Q: How can a small helical binder grip a surface where oily side chains lie among charged ones, covering the first without stranding the second? The target is a SUI1 domain-containing protein from Pseudobdellovibrionaceae.

Target sequence: MSNTRTVYSTDPKDKVNCPECKRNFTDCKCMKQDLVDMSKVTVVLRLEKNGRGGKTVTIIEKLPRNETYLKELCREIKAKCASGGTHRLTKDQAVIEIQGDKLDVIKKILTQKLIKFKGF

Starting minibinder: SSRMREVWENVSEKERERILRLVRRMSRKDQKKLLENLKERMGGSKEIRNAIKALGDPSVSEERKIENVAMHLAMAAAQNPIFRRVLKRFIQ

Predicted structure:
């Protein structure tokens, strides 16, 4: 008689079900709950001088109003720019701020990620 | 669709193979459902509408149908880090 492991033997490489929600890929609840509708997103880019010091920051505005999305995108942009940065999701703002003038690099990143943008 | 091809070619060969394996395990019905869901989330571009139409076209090979779905998964993952995180759960 096969053991319980054999009956439930799901090689992780062969898994068709999400480990979190237990549904297959097409019905995954995690996709439905956390997905952002990108079809109407066009972000706005600008440069800003920061306070009295005059240091430049690059601002990405009009991002999707989803904390997980902002956090993950910010992480990727910071890594690729090799720069500090933060995200903010407030009543009036959904933005990512990157230290320095990283406009050209950020345009390349957004283009490669198929995220529409305007400004500069 | 040079942007879609570029995104696909920038994915590592190992990751492309894992995405293709995932798609091969899906039924044709599920492949269509996936593309329809992506169409709503990424905009109804000509490319994704053509990919959906191709799933039902007997003149299109099975391998091309599978590659089309996989390419759109890669595009969604490039555009949306939440989707990328979820996809990686299935293609590890």
């Amino acid at each position: 008689m096969s053991n319980t492991r054999t009956v439930y033997s799901t090689d992780p490489k062969d898994k068709v079900n999400c480990p979190e929600c237990k549904r297959n890929f097409t019905d995954c609840k995690c996709m439905k709950q956390d997905l952002v509708d990108m079809s109407k997103v066009t972000v706005v880019l600008r440069l800003e001088k920061n306070g009295r010091g005059g240091k430049t920051v690059t601002i990405i505005e009009k991002l999707p109003r989803n904390e997980t999305y902002l956090k993950e995108l910010c992480r990727e942009i910071k890594a690729k720019c090799a720069s500090g940065g933060t995200h903010r999701l407030t009543k009036d703002q959904a933005v990512i701020e990157i230290q320095g003038d990283k406009l050209d690099v950020i345009k390349k990143i957004l283009t490669q990620k198929l995220i529409k943008f305007k400004g500069f | 669709s040079s942007r879609m091809r570029e995104v696909w070619e920038n994915v590592s060969e190992k990751e492309r193979e894992r995405i293709l394996r995932l798609v091969r395990r899906m039924s044709r019905k599920d492949q269509k459902k996936l593309l329809e869901n992506l169409k709503e989330r990424m905009g109804g571009s000509k490319e994704i509408r053509n990919a959906i139409k191709a799933l039902g076209d007997p003149s299109v090979s099975e391998e091309r149908k599978i590659e089309n779905v996989a390419m759109h998964l890669a595009m969604a993952a490039a555009q949306n880090p939440i989707f990328r995180r979820v996809l990686k759960r299935f293609i590890q």

A: It needs close nonpolar packing, with partners or water for the polar groups. Every structure here is computed, and each verdict on binding comes from scoring those models rather than from measurement.

Q: What does P to A at position 81 of the binder do? This proline, at the start of helix 6, rests against target Y69, E72 and L73.

A: Predicted binding is much weaker, and no reliable pose emerges. The ring probably both fills this patch and steadies the start of the helix.

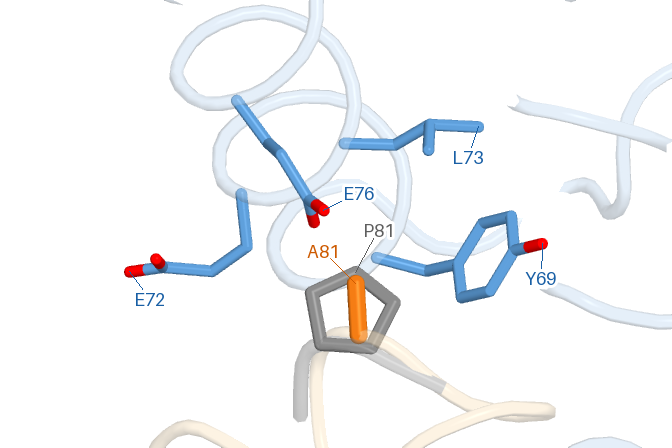
P to A at position 81 beside target Y69, E72 and L73, with the old side chain gray, the new one orange and target residues blue. In every panel, a dashed line is a polar contact in that particular model; the description keeps to bonds found in a majority of the models.

Q: What about R to S at position 25 with L to H at position 73? Binder R25 grazes target D14, K15 and V16, while binder L73 lies against target F25.

A: The variant is inferior by the score, and its placement is uncertain. Polar histidine may suit F25 poorly, but either change could be responsible.

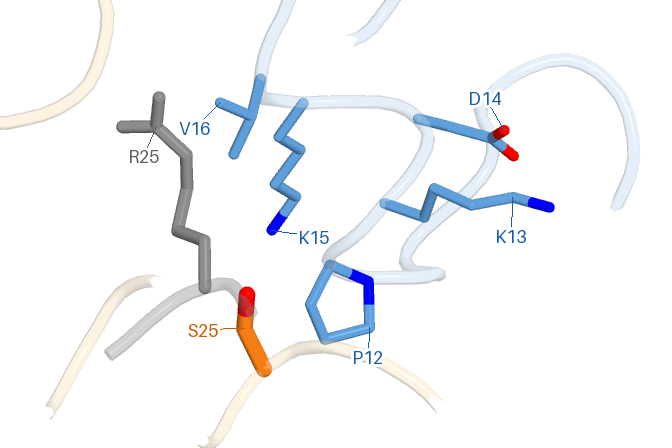
R to S at position 25, near target D14, K15 and V16.

Q: And Q to A at position 79 with L to A at position 87? The glutamine touches target M38 and hydrogen-bonds to the L114 backbone; the leucine meets target F25.

A: Predicted binding becomes far weaker, with no dependable pose. Alanine offers neither the side-chain hydrogen bond nor the bulk, though the two losses cannot be separated.

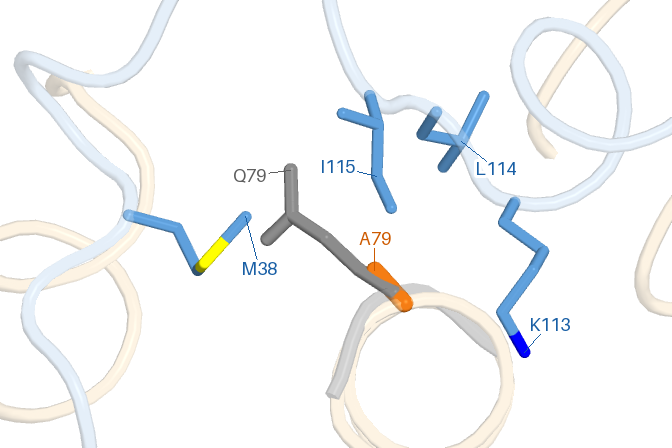
Q to A at position 79, with target M38, K113 and L114.

Q: Take R to N at position 41 with A to E at position 78. The arginine brushes target V36 through S39, and the alanine makes a backbone hydrogen bond with target K113.

A: This pair is inferior by the score. Glutamate near lysine might look attractive, but no convincing pose forms to show a pairing or single out either change.

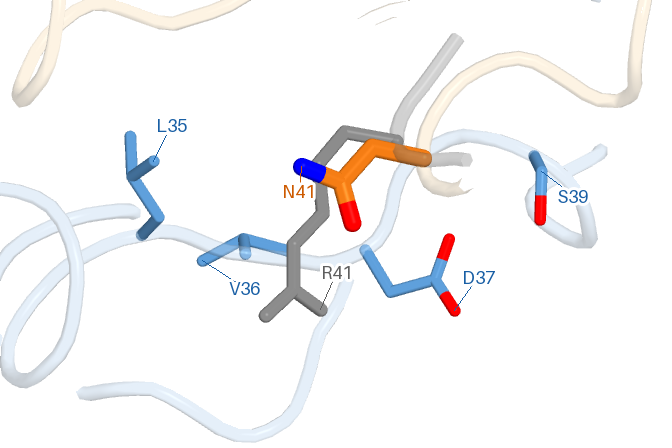
R to N at position 41, near target L35, V36 and D37.

Q: What of N to Y at position 80? This loop asparagine hydrogen-bonds to the backbone of target V36.

A: Predicted binding is weaker, and the binder has no settled position. These surroundings may not accommodate the larger ring.

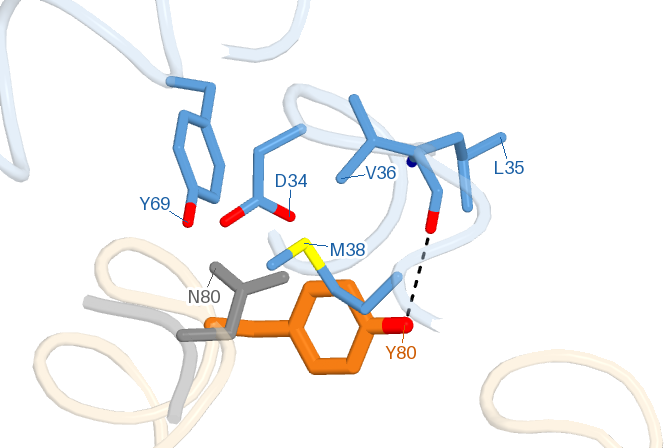
N to Y at position 80, among target L35, V36 and Y69.

Q: And A to L at position 78, at that backbone bond with target K113?

A: Predicted binding is about unchanged, so the starting design remains the current lead. Leucine keeps the bond and leans on target Q112 and K113, but binder N80 loses its bond to V36, perhaps cancelling the gain.

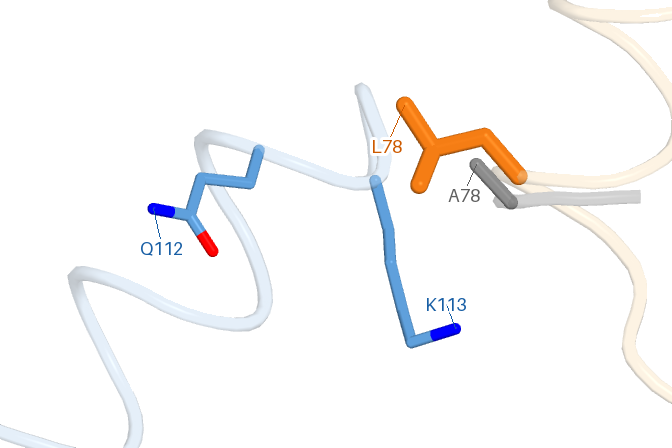
A to L at position 78, beside target Q112 and K113.

Q: Suppose A to L at position 78 comes with F to L at position 90, whose ring contacts target N17, C18, N24, F25 and C28.

A: Predicted binding is stronger, and both changes enter the current lead. L90 sits against target V16, P19 and F25, while L78 also reaches target L114. Since L78 alone makes little difference, the smaller, flexible L90 probably supplies the better fit, at least in this pairing.

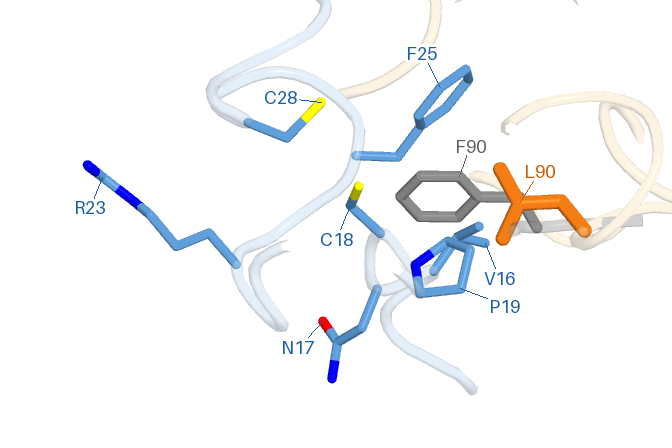
F to L at position 90, near target V16, P19 and F25.

Q: What does R to E at position 85 do? The arginine forms salt bridges with target E20 and E72, though target R75 is close.

A: The variant is far inferior by the score and lacks a credible pose. Reversing the charge presumably turns two attractions into repulsions, outweighing any help from R75.

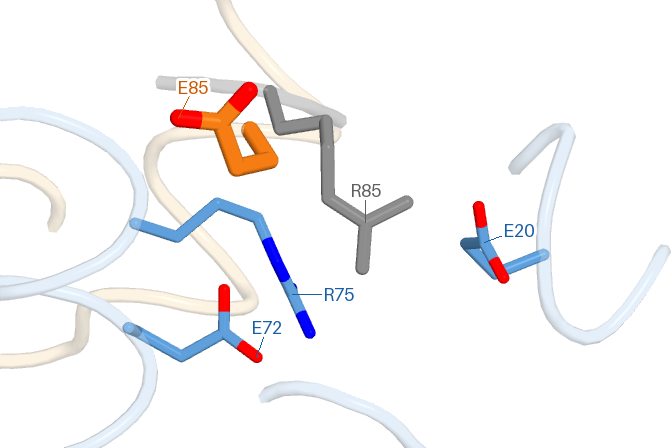
R to E at position 85, with target E20, E72 and R75.

Q: How about I to G at position 82, where helix 6 presses on target D34, T68 and E72?

A: Predicted binding is much stronger, making this the current lead. Glycine only skims E72, and binder Q79 gains a backbone hydrogen bond with target Y69. Removing a bulky, oily group from polar neighbours may let the helix settle better.

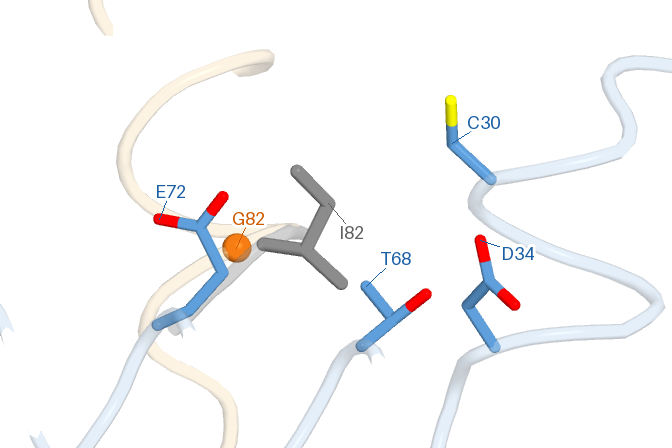
I to G at position 82, near target D34, T68 and E72.

Q: How does N to Y at position 80 fare in this background? The asparagine now touches target L35 and Y69 as well as bonding to V36.

A: It is far inferior by the score, with no trustworthy pose. Glycine at 82 is evidently not enough to make tyrosine favorable.

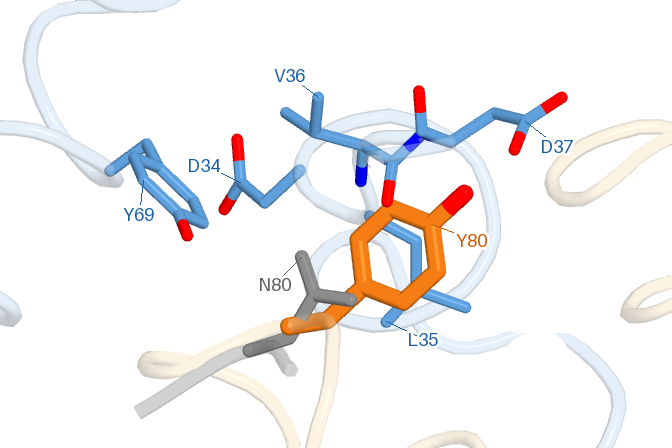
N to Y at position 80, beside target L35, V36 and Y69.

Q: Consider V to L at position 7 with D to E at position 30. The valine hardly reaches target L114, and the aspartate rests on target T26.

A: Predicted binding is weaker. L7 now meets L114 and E30 hydrogen-bonds to target N24, while binder L22 and K33 lose target V16 and T26 respectively. That trade does not clearly explain the decline.

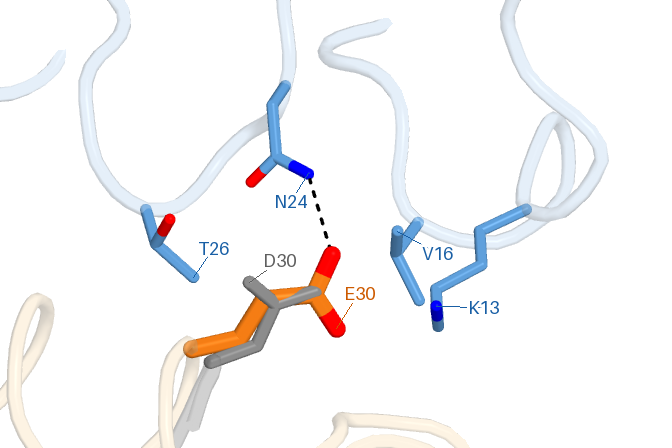
D to E at position 30, near target N24 and T26.

Q: What about K to E at position 14, D to E at position 30 and N to Y at position 80? Binder K14 has no lasting contact, D30 touches target T26, and N80 meets target L35, V36 and Y69.

A: Much weaker binding is predicted, and the pose is unresolved. Tyrosine alone does similar harm, so the other changes cannot be judged.

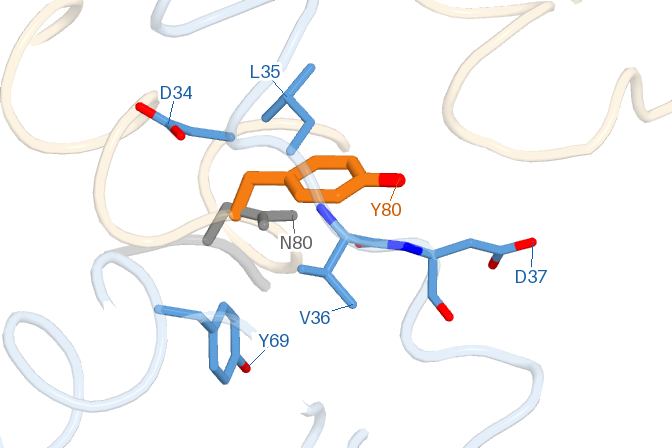
N to Y at position 80, with target D34, L35 and V36.

Q: And N to Y at position 80 with P to L at position 81? The old pair spans target L35, V36, Y69, E72 and L73.

A: By the score, this is far inferior. The binder shifts: Y80 keeps only L35, and L81 moves to target D34, T68 and Y69. Binder K33 loses its salt bridge with target D27. Losing proline's rigidity may contribute to the shift.

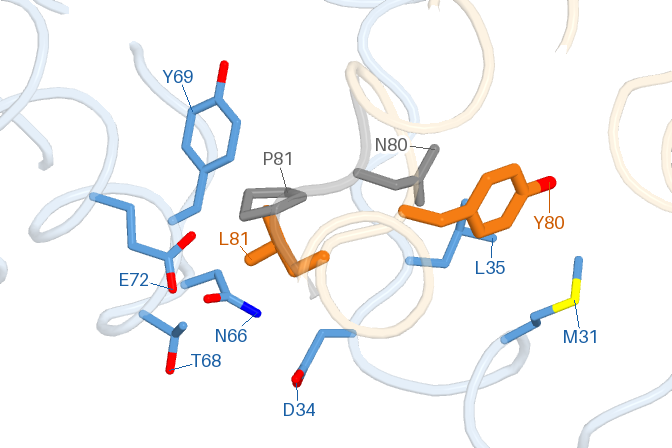
N to Y at position 80 and P to L at position 81, near target D34, L35 and Y69.

Q: What about L to E at position 20, H to A at position 72 and N to Y at position 80? Of these, only the asparagine steadily touches the target, at L35, V36 and Y69.

A: Predicted binding is far weaker. E20 and A72 make no lasting contact, and Y80 lies on target D34 and L35 without the V36 bond. That loss may matter, as may the broken bridge from binder K33 to target D27.

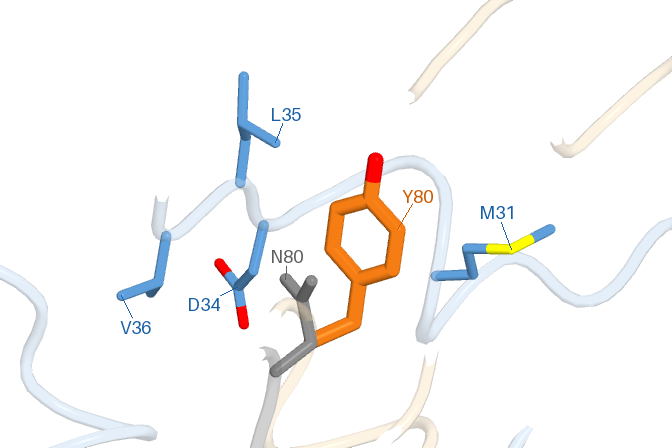
N to Y at position 80, near target M31, D34 and L35.

Q: Take L to M at position 34 with L to I at position 87. Binder L34 contacts target M31, while L87 now has no consistent partner.

A: The variant is inferior by the score. M34 spreads across target F25, T26 and M31, and I87 reaches F25, but binder L73 loses F25 and Q79 loses a bond to the target K113 backbone. The added packing may displace useful contacts.

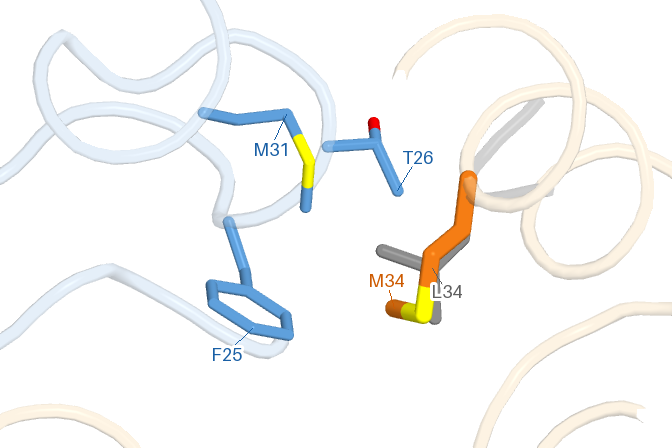
L to M at position 34, with target F25, T26 and M31.

Q: What of N to R at position 10, D to E at position 30 and N to Y at position 80? Binder N10 has no regular contact, D30 touches target T26, and N80 meets target L35, V36 and Y69.

A: Predicted binding is stronger, and all three join the current lead. Y80 nestles among target D34, L35, V36, M38 and Y69 while keeping the V36 backbone bond, and E30 bonds to target N24. R10 makes no steady contact, so the contacts leave unexplained why this combination gains when the one with E14 loses. No single change earns the credit.

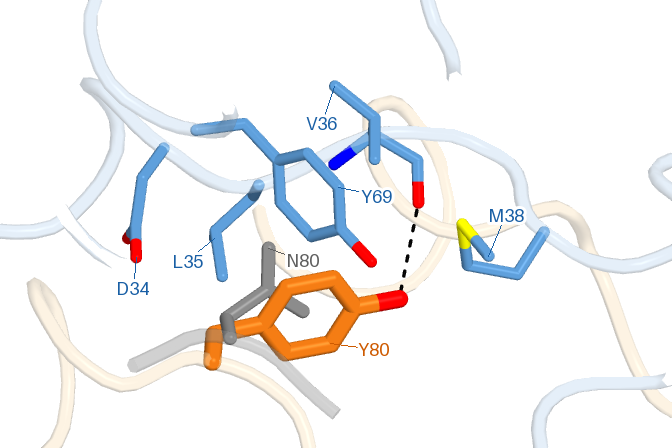
N to Y at position 80, among target D34, L35, V36, M38 and Y69.

Q: Which design is best overall?

A: That variant, which carries R10, E30, L78, Y80, G82 and L90. It has a confidently modelled interface and far stronger predicted binding than the start.

Final sequence: SSRMREVWERVSEKERERILRLVRRMSRKEQKKLLENLKERMGGSKEIRNAIKALGDPSVSEERKIENVAMHLAMAALQYPGFRRVLKRLIQ

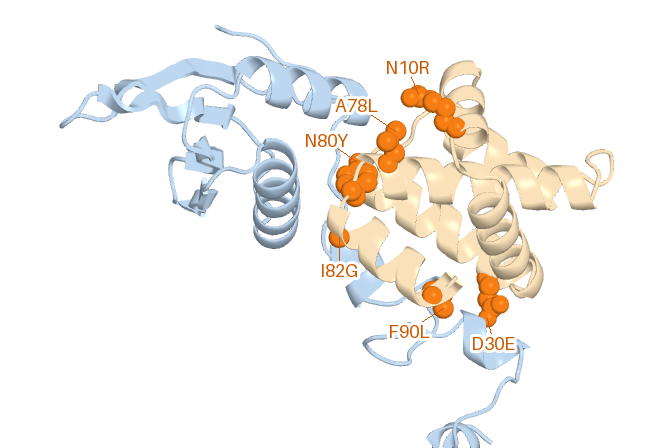
The final complex, with the target pale blue, the binder pale orange and side chains that differ from the start as orange spheres.

Q: What does this target want from a binder?

A: The predictions favor an interface centred on helix 6 and the loop before it: proline at 81 against target E72 and L73, tiny glycine at 82 near D34, and positive arginine at 85 facing E72. Leucine at 90, alongside leucine at 78, suits the target's V16, P19 and F25. Binder F83 and V86 add nonpolar cover around target F25, and helix 3 lies along target T26, D27 and L35.

Position 80 appears to need its bond to the target V36 backbone, and tyrosine there is favored only in the company of R10 and E30. The predictions argue against replacing P81, making 85 negative, restoring isoleucine at 82, or trimming 79 and 87 together. Extra contacts alone do not ensure stronger predicted binding.